Researcher: The target is peptidase inhibitor I78 from Brevundimonas, possibly a single domain of it: MNPTADLCRAGEMQWLVGKPKTEIPVPVDVVSRRVTCTTCPVTEDYSPTRLNIFFNEQTSVVEQVRCG

The starting design is an antibody Fv: VH: EVQLVQSGAEVKKPGESLKISCKGSGYTFRYATVGWVRQMPGKGLEWMGMIYIGRSKTRYSPSFQGQVTISADKSITTAYLQWSSLKASDTAMYYCARAFDVDGVVALDPWGQGTLVTVSS VL: DIVMTQTPLSSPVTLGQPASISCRSSQSLLNSDGNNRLSWLQQRPGQPPRLLIYKASDRFSGVPDRFSGSGAGTDFTLKISRVEAEDVGVYYCMQGDAKLPTFGGGTKVEIK

A model of the two together, with the target as the first chain:
């Protein structure tokens, strides 16, 4: 599957792609995450343990989930 | 389209154990966060705690820590609320609700229909 | 724990007239992204609660536009512009902190 470590557990969150942002679960055990729109400004830093969830600003549909 | 269906009403005596359930529809409920809320007769809503079903990670309200057990069975998309020894003061309606978090704001939708637990001598 | 205080406890209202419910938190609900962590719930008699408003002012899907939320920081208001018979019930504010959500004590809206 993913041979490298998935330090933010993005793999278990891929089901969110195509869902409304109101389906994003509460982070009970996630250390860091960022939820923002695909065209919104983000910091340019990389954090391998931060979960990023990007949604389309107009549709509110989740388009990408990745570490960074 | 997500629906939460709770187990039926319970009539119990003090000292008995009880486990009530909250089953969510849809495969993606395996990754949902489910909260439990108590409403004593004629009273308001009280947060009990929640579970992220995907990894069975729980967080309890301090008032309920050690008083109940929240658990889940991911394979059947079901969350549970459990007492080892019921008290008369546990008589209440118990709701489950899906918790979602957008922009750092937690909200609850949808809600289950509720499970009435009556504990009497 | 963040304490949520609602006023009034009971709001008898004539059909077609407005209703206004206040909710005050013991701490600011504004997060670092500029969003207020406040929801409004409606509980009709004999029914489970239902989400009306989240993020202080955002109407949830399927909620009529006669419901509006406003406020920021520690002071929030739910307004019903023209009360209908189906609006009878108890309304709760909820602060949505992921560590420990808490509820207001509720406000009963009833027809007089």

How does it sit on the target?

Modeller: Every structure and outcome here is computed, and none is measured. Numbering runs sequentially along each chain rather than following an antibody scheme.

The heavy chain does nearly all the work, gripping a loop that spans target K21 to D29. Heavy T33, M50, A99, D101 and V106 surround target V26, and heavy T33 hydrogen bonds to its backbone. In CDR-H2, heavy Y52 and R55 reach target E12 on a helix, while in CDR-H1, heavy T28 and Y31 rest against target W15. Each step modifies the template, meaning the best design so far.

Researcher: What comes of heavy Y31L/A32L/T33M/M50F?

Modeller: The design is far less likely to bind, by the model. It cannot be placed reliably, so its contacts are unknown. Methionine lacks the hydroxyl that heavy T33 offers the backbone of target V26, and leucine removes an aromatic ring from beside target W15. Either could matter, as could the added bulk at heavy 32 and 50.

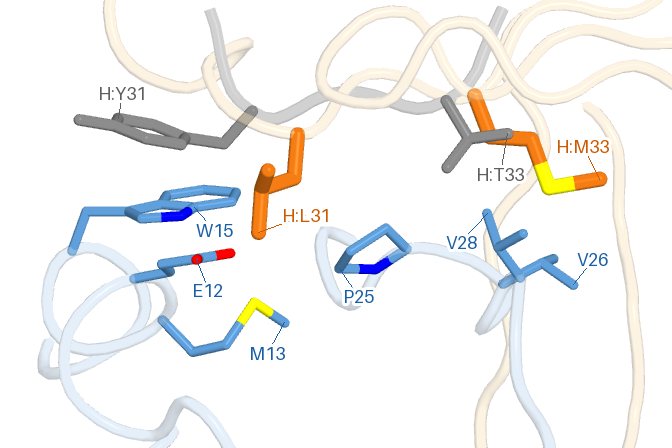
Heavy Y31L/T33M near target W15 and V26, with old side chains gray, new ones orange and target residues blue. These views use one predicted model apiece and draw its polar contacts as dashes; the discussion ignores those that don't recur across predictions.

Researcher: And heavy D101R, in CDR-H3?

Modeller: Predicted binding is about as likely as before, so the template stays. Arginine gives up the salt bridge to target R33 but keeps the backbone hydrogen bond to target I24 and the packing against target V26 and P27. New contacts elsewhere, including a backbone bond between heavy A99 and target V26, may compensate.

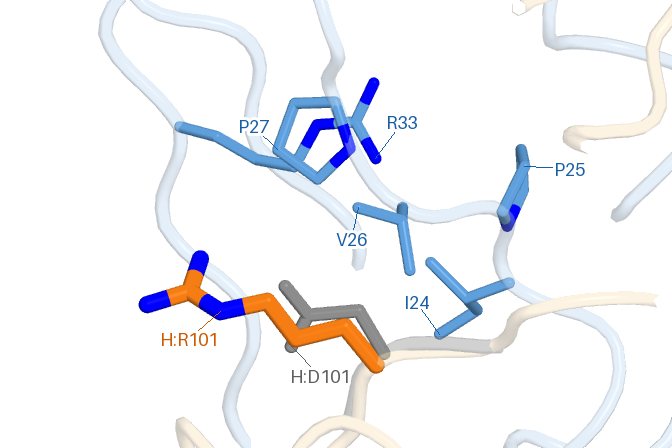
Heavy D101R with target I24, V26, P27 and R33.

Researcher: What about heavy R55Y?

Modeller: The model makes this one less likely to bind and finds no dependable placement. Heavy R55 forms salt bridges with target E12 and D29. A neutral tyrosine cannot, which probably outweighs any relief from removing a positive charge near target R9.

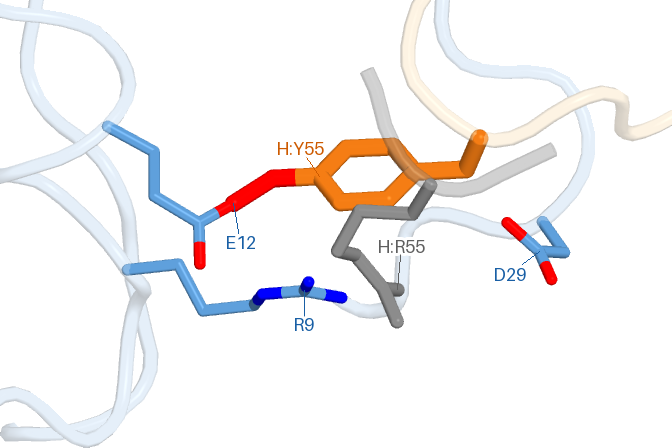
Heavy R55Y with target R9, E12 and D29.

Researcher: How does light A98L, in CDR-L3, fare?

Modeller: It is more likely to bind, by the model, and becomes the template. Alanine only grazes target V26, and leucine grazes target P27 as well. Heavy A99 gains a backbone bond to target V26, while heavy Y52 and V102 lose some packing. Leucine may help seat the loop, but such faint contacts do not fully explain the gain.

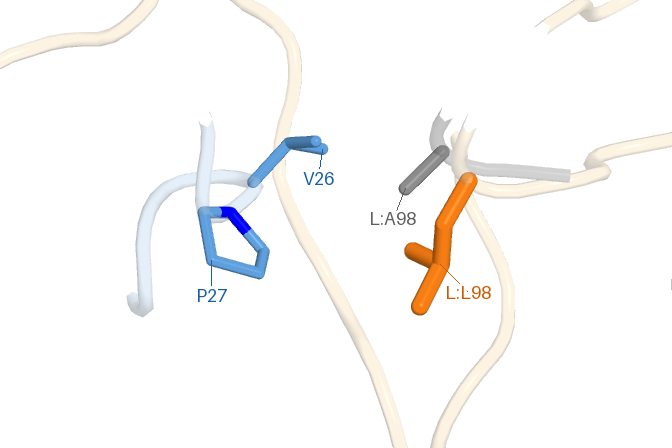
Light A98L beside target V26 and P27.

Researcher: What does heavy T28L do?

Modeller: It leaves the design less likely to bind in the prediction. Threonine and leucine both lie against target W15, and heavy R98 even gains a salt bridge to target E23. The contacts do not account for the decline.

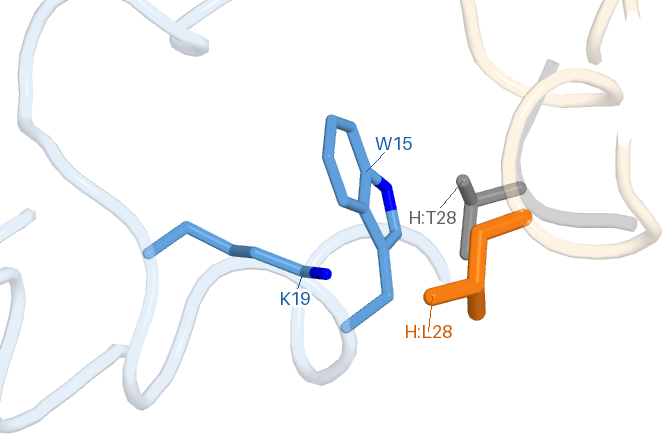
Heavy T28L with target W15 and K19.

Researcher: And heavy Y52K with light D33E/R37Y/L98A?

Modeller: Binding becomes far less likely, according to the model. Lysine keeps contact with target V28 and pairs with target D29, but loses the tyrosine's hydrogen bond to target E12 and its packing against target M13. Light 33 and 37 have no stable target contact before or after. The step also undoes the favorable light L98, so the blame cannot be assigned to one substitution.

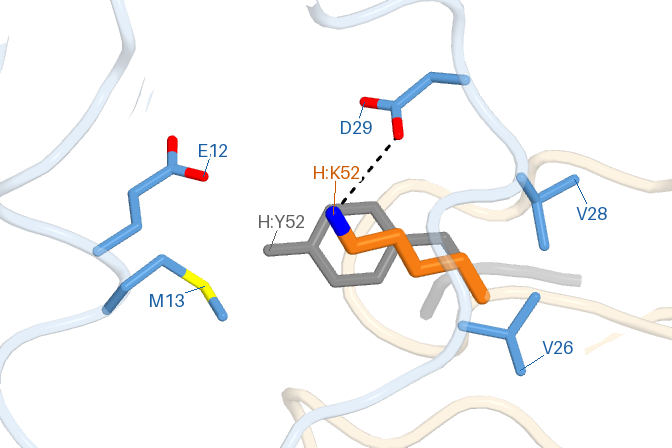
Heavy Y52K with target E12, M13, V28 and D29.

Researcher: What happens with heavy Y52N/A99L/F100G/A107I?

Modeller: This variant is computed to be less likely to bind. The shorter heavy N52 retains only target V28 as a partner. Glycine removes the ring that lay against target T22, although heavy I107 now touches that residue, and heavy L99 preserves the backbone bond to target V26. Losing two aromatic side chains may cost more than the new aliphatic ones return.

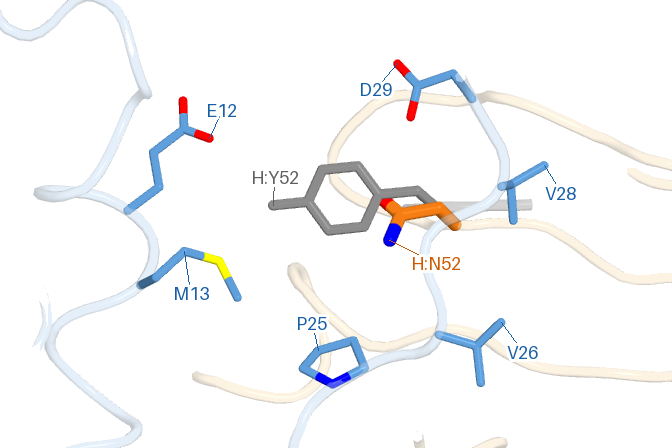
Heavy Y52N with target E12, M13 and V28.

Researcher: And heavy T33N/Y52L/R98A/A99I?

Modeller: By the model, it is far less likely to bind, and no trustworthy arrangement emerges. Leucine cannot reproduce the hydrogen bond from heavy Y52 to target E12, and two residues enclosing target V26 change together. Disruption of that central site is plausible, but no substitution is isolated.

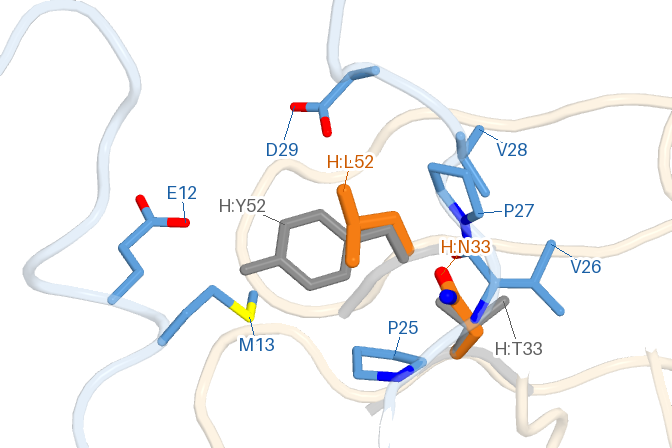
Heavy Y52L/T33N, laid onto the earlier design's pose, near target E12, V26 and V28.

Researcher: What about heavy Y52F alone?

Modeller: It is predicted to be far less likely to bind. Only a hydroxyl is removed, yet the hydrogen bond to target E12 and the contact with target M13 both go, leaving the ring against target P25 and V28. Heavy A99 also loses its backbone bond to target V26. This suggests that heavy 52 needs a polar anchor as well as packing.

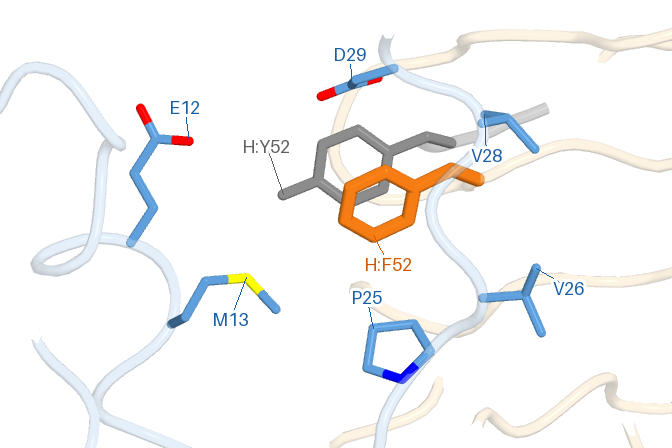
Heavy Y52F with target E12, M13, P25 and V28.

Researcher: How does heavy D101R do on the template carrying light L98?

Modeller: Here the model rates it less likely to bind. Arginine again keeps the backbone bond to target I24 and loses the salt bridge to target R33. This template already has the bond between heavy A99 and target V26, so what may have offset the loss earlier is no longer there to gain.

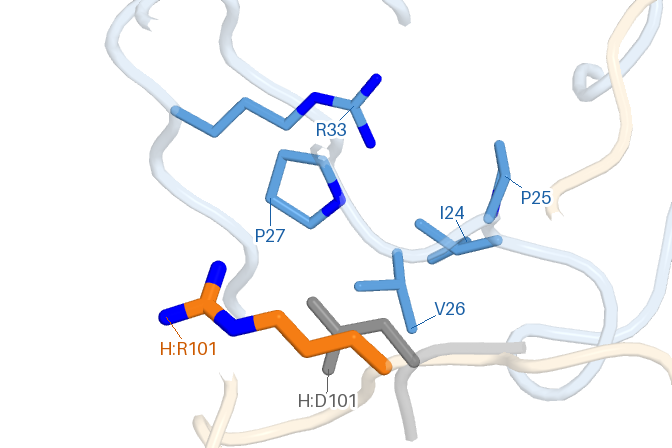
Heavy D101R near target I24, P27 and R33.

Researcher: And heavy R55K?

Modeller: Modelled binding is less likely. Lysine remains near target R9, but its salt bridge goes to target E12, whereas the template's arginine pairs with target D29. Heavy Y52 meanwhile loses its hold on target E12 and M13. Charge alone seems insufficient, and arginine's longer reach and forked tip may suit this polar network better.

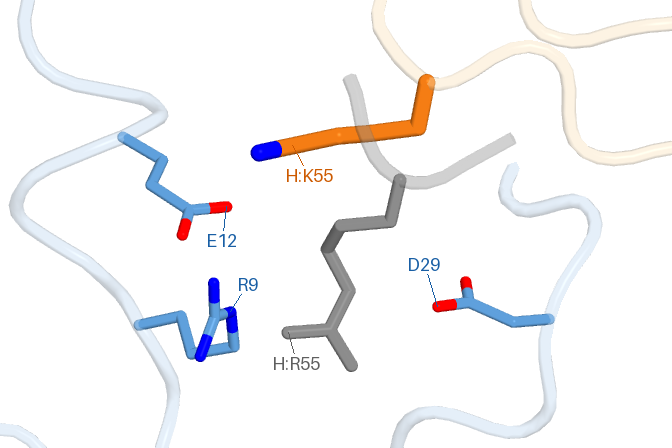
Heavy R55K among target R9, E12 and D29.

Researcher: What follows from heavy R98Y/F100K/D103P with light Y54F?

Modeller: The result is less likely to bind, by the model. Heavy Y98 hydrogen bonds to the backbone of target E23 and touches target P25, while heavy K100 trades packing against target T22 for a salt bridge with target E23. Heavy P103 touches target V35 but loses the aspartate's salt bridge to target K21. That loss, or proline's constraint on CDR-H3, might outweigh the gains.

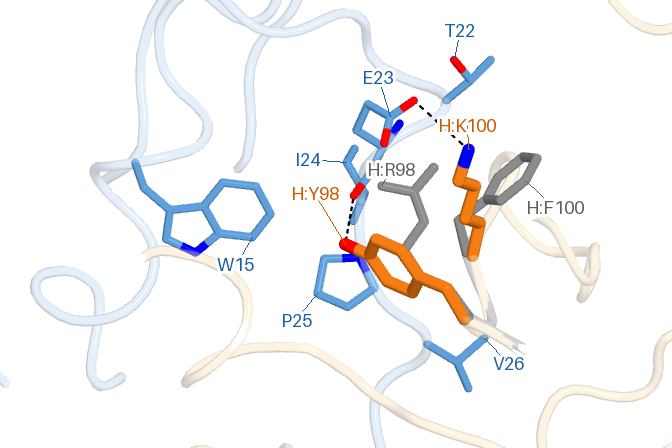
Heavy F100K/R98Y with target T22, E23 and P25.

Researcher: And heavy T33W/R55Q/F100S/V102E?

Modeller: The prediction makes binding far less likely and gives no reliable complex. Tryptophan may be too large for the place of heavy T33 against target V26. Glutamine removes the charge that pairs with target D29, and serine the ring beside target T22. Their separate effects are unknown.

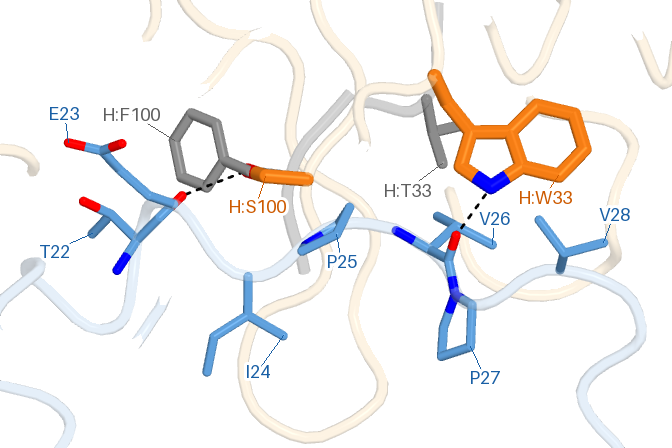
Heavy T33W/F100S with target T22 and V26.

Researcher: What about heavy T33V/Y52N/F100G with light D58N?

Modeller: That combination is less likely to bind in the model. Valine, close to threonine in size, fits against target P25, V26 and V28 but loses the hydrogen bond. Heavy N52 touches only target V28, heavy G100 skims the loop, and light 58 stays out of steady contact. The missing polar anchors are a plausible cause.

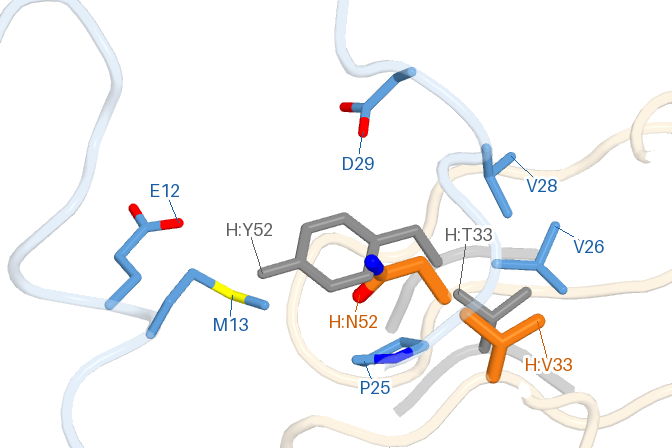
Heavy T33V/Y52N with target E12, P25, V26 and V28.

Researcher: And heavy Y52N/R59V/F100L/A107R?

Modeller: The model finds it more likely to bind, and it becomes the template. Heavy N52 now hydrogen bonds to the backbone of target V26 and P27, replacing the tyrosine's bond to target E12. Heavy R55 also gains a bond to the backbone of target P27. Heavy V59 keeps the packing against target V28 without arginine's hydrogen bond, and heavy L100 lies against target E23 rather than T22. Heavy R107 makes no lasting contact, and heavy T28 leaves target W15.

A short amide suits exposed backbone, so a closer polar grip on the loop may explain the gain. However, heavy N52 lacks those bonds in two earlier, unfavorable steps, so the credit belongs to the combination.

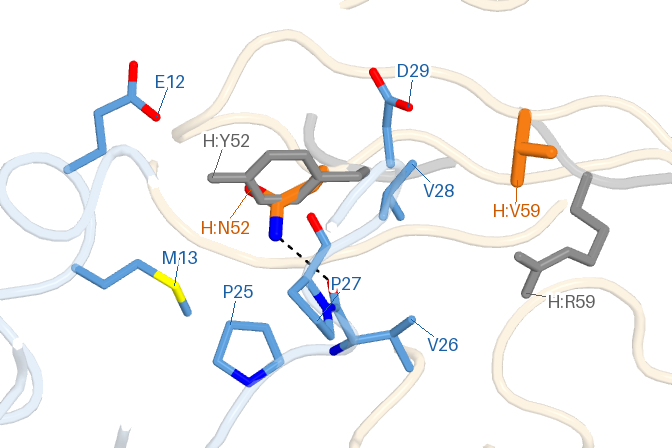
Heavy Y52N/R59V with target V26, P27 and V28.

Researcher: What does heavy N52D/L100G/D101A with light L98I give?

Modeller: A design far less likely to bind, by the model, with no credible placement. Aspartate lacks asparagine's ability to donate hydrogen bonds to backbone carbonyls, glycine removes the side chain against target E23, and alanine cannot pair with target R33. Light L98, which now touches target R33, changes shape too. Any of these could contribute, and the template stays.

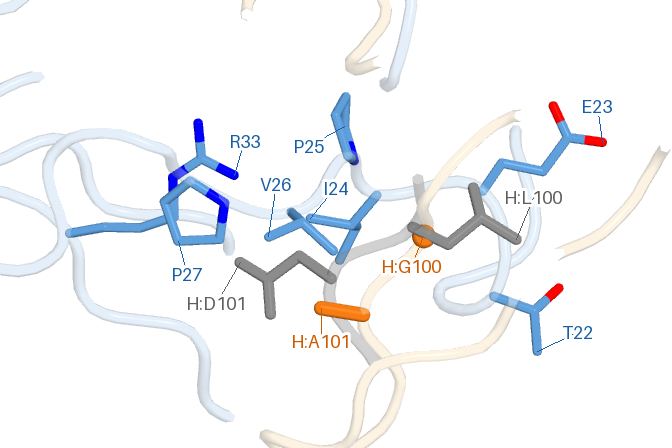
Heavy D101A/L100G with target E23, I24 and R33.

Researcher: Which design is best overall?

Modeller: The one carrying light A98L and heavy Y52N/R59V/F100L/A107R. It is predicted to be far more likely to bind than the starting design, with moderate confidence in its interface. Its sequence is: VH: EVQLVQSGAEVKKPGESLKISCKGSGYTFRYATVGWVRQMPGKGLEWMGMINIGRSKTVYSPSFQGQVTISADKSITTAYLQWSSLKASDTAMYYCARALDVDGVVRLDPWGQGTLVTVSS VL: DIVMTQTPLSSPVTLGQPASISCRSSQSLLNSDGNNRLSWLQQRPGQPPRLLIYKASDRFSGVPDRFSGSGAGTDFTLKISRVEAEDVGVYYCMQGDLKLPTFGGGTKVEIK

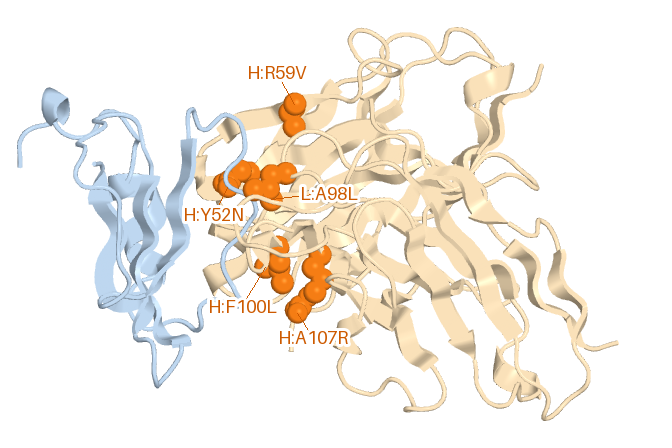
The whole final complex, with the target pale blue, the binder pale orange and side chains that differ from the start as orange spheres.

Researcher: What does this target want from a binder?

Modeller: The predictions favor a grip on target I24 to V28 that combines nonpolar packing with hydrogen bonds to the loop's backbone. Heavy T33, A99 and D101 supply such bonds, while heavy M50 and V59 cover the valines. Heavy 52 appears to need a hydrogen-bond donor, either tyrosine reaching target E12 or, with suitable accompanying substitutions, asparagine reaching the loop.

Around that core, they favor complementary charges: heavy R55 and K57 by target E12 and D29, heavy D101 by target R33, and heavy D103 by target K21. Leucine is preferred to alanine at light 98.

They disfavor phenylalanine at heavy 52, lysine or tyrosine at heavy 55, and leucine at heavy 28, while arginine at heavy 101 is neutral at best. Replacing heavy T33 or shrinking heavy 100 to glycine or serine also looks best avoided, though that evidence comes only from combined substitutions.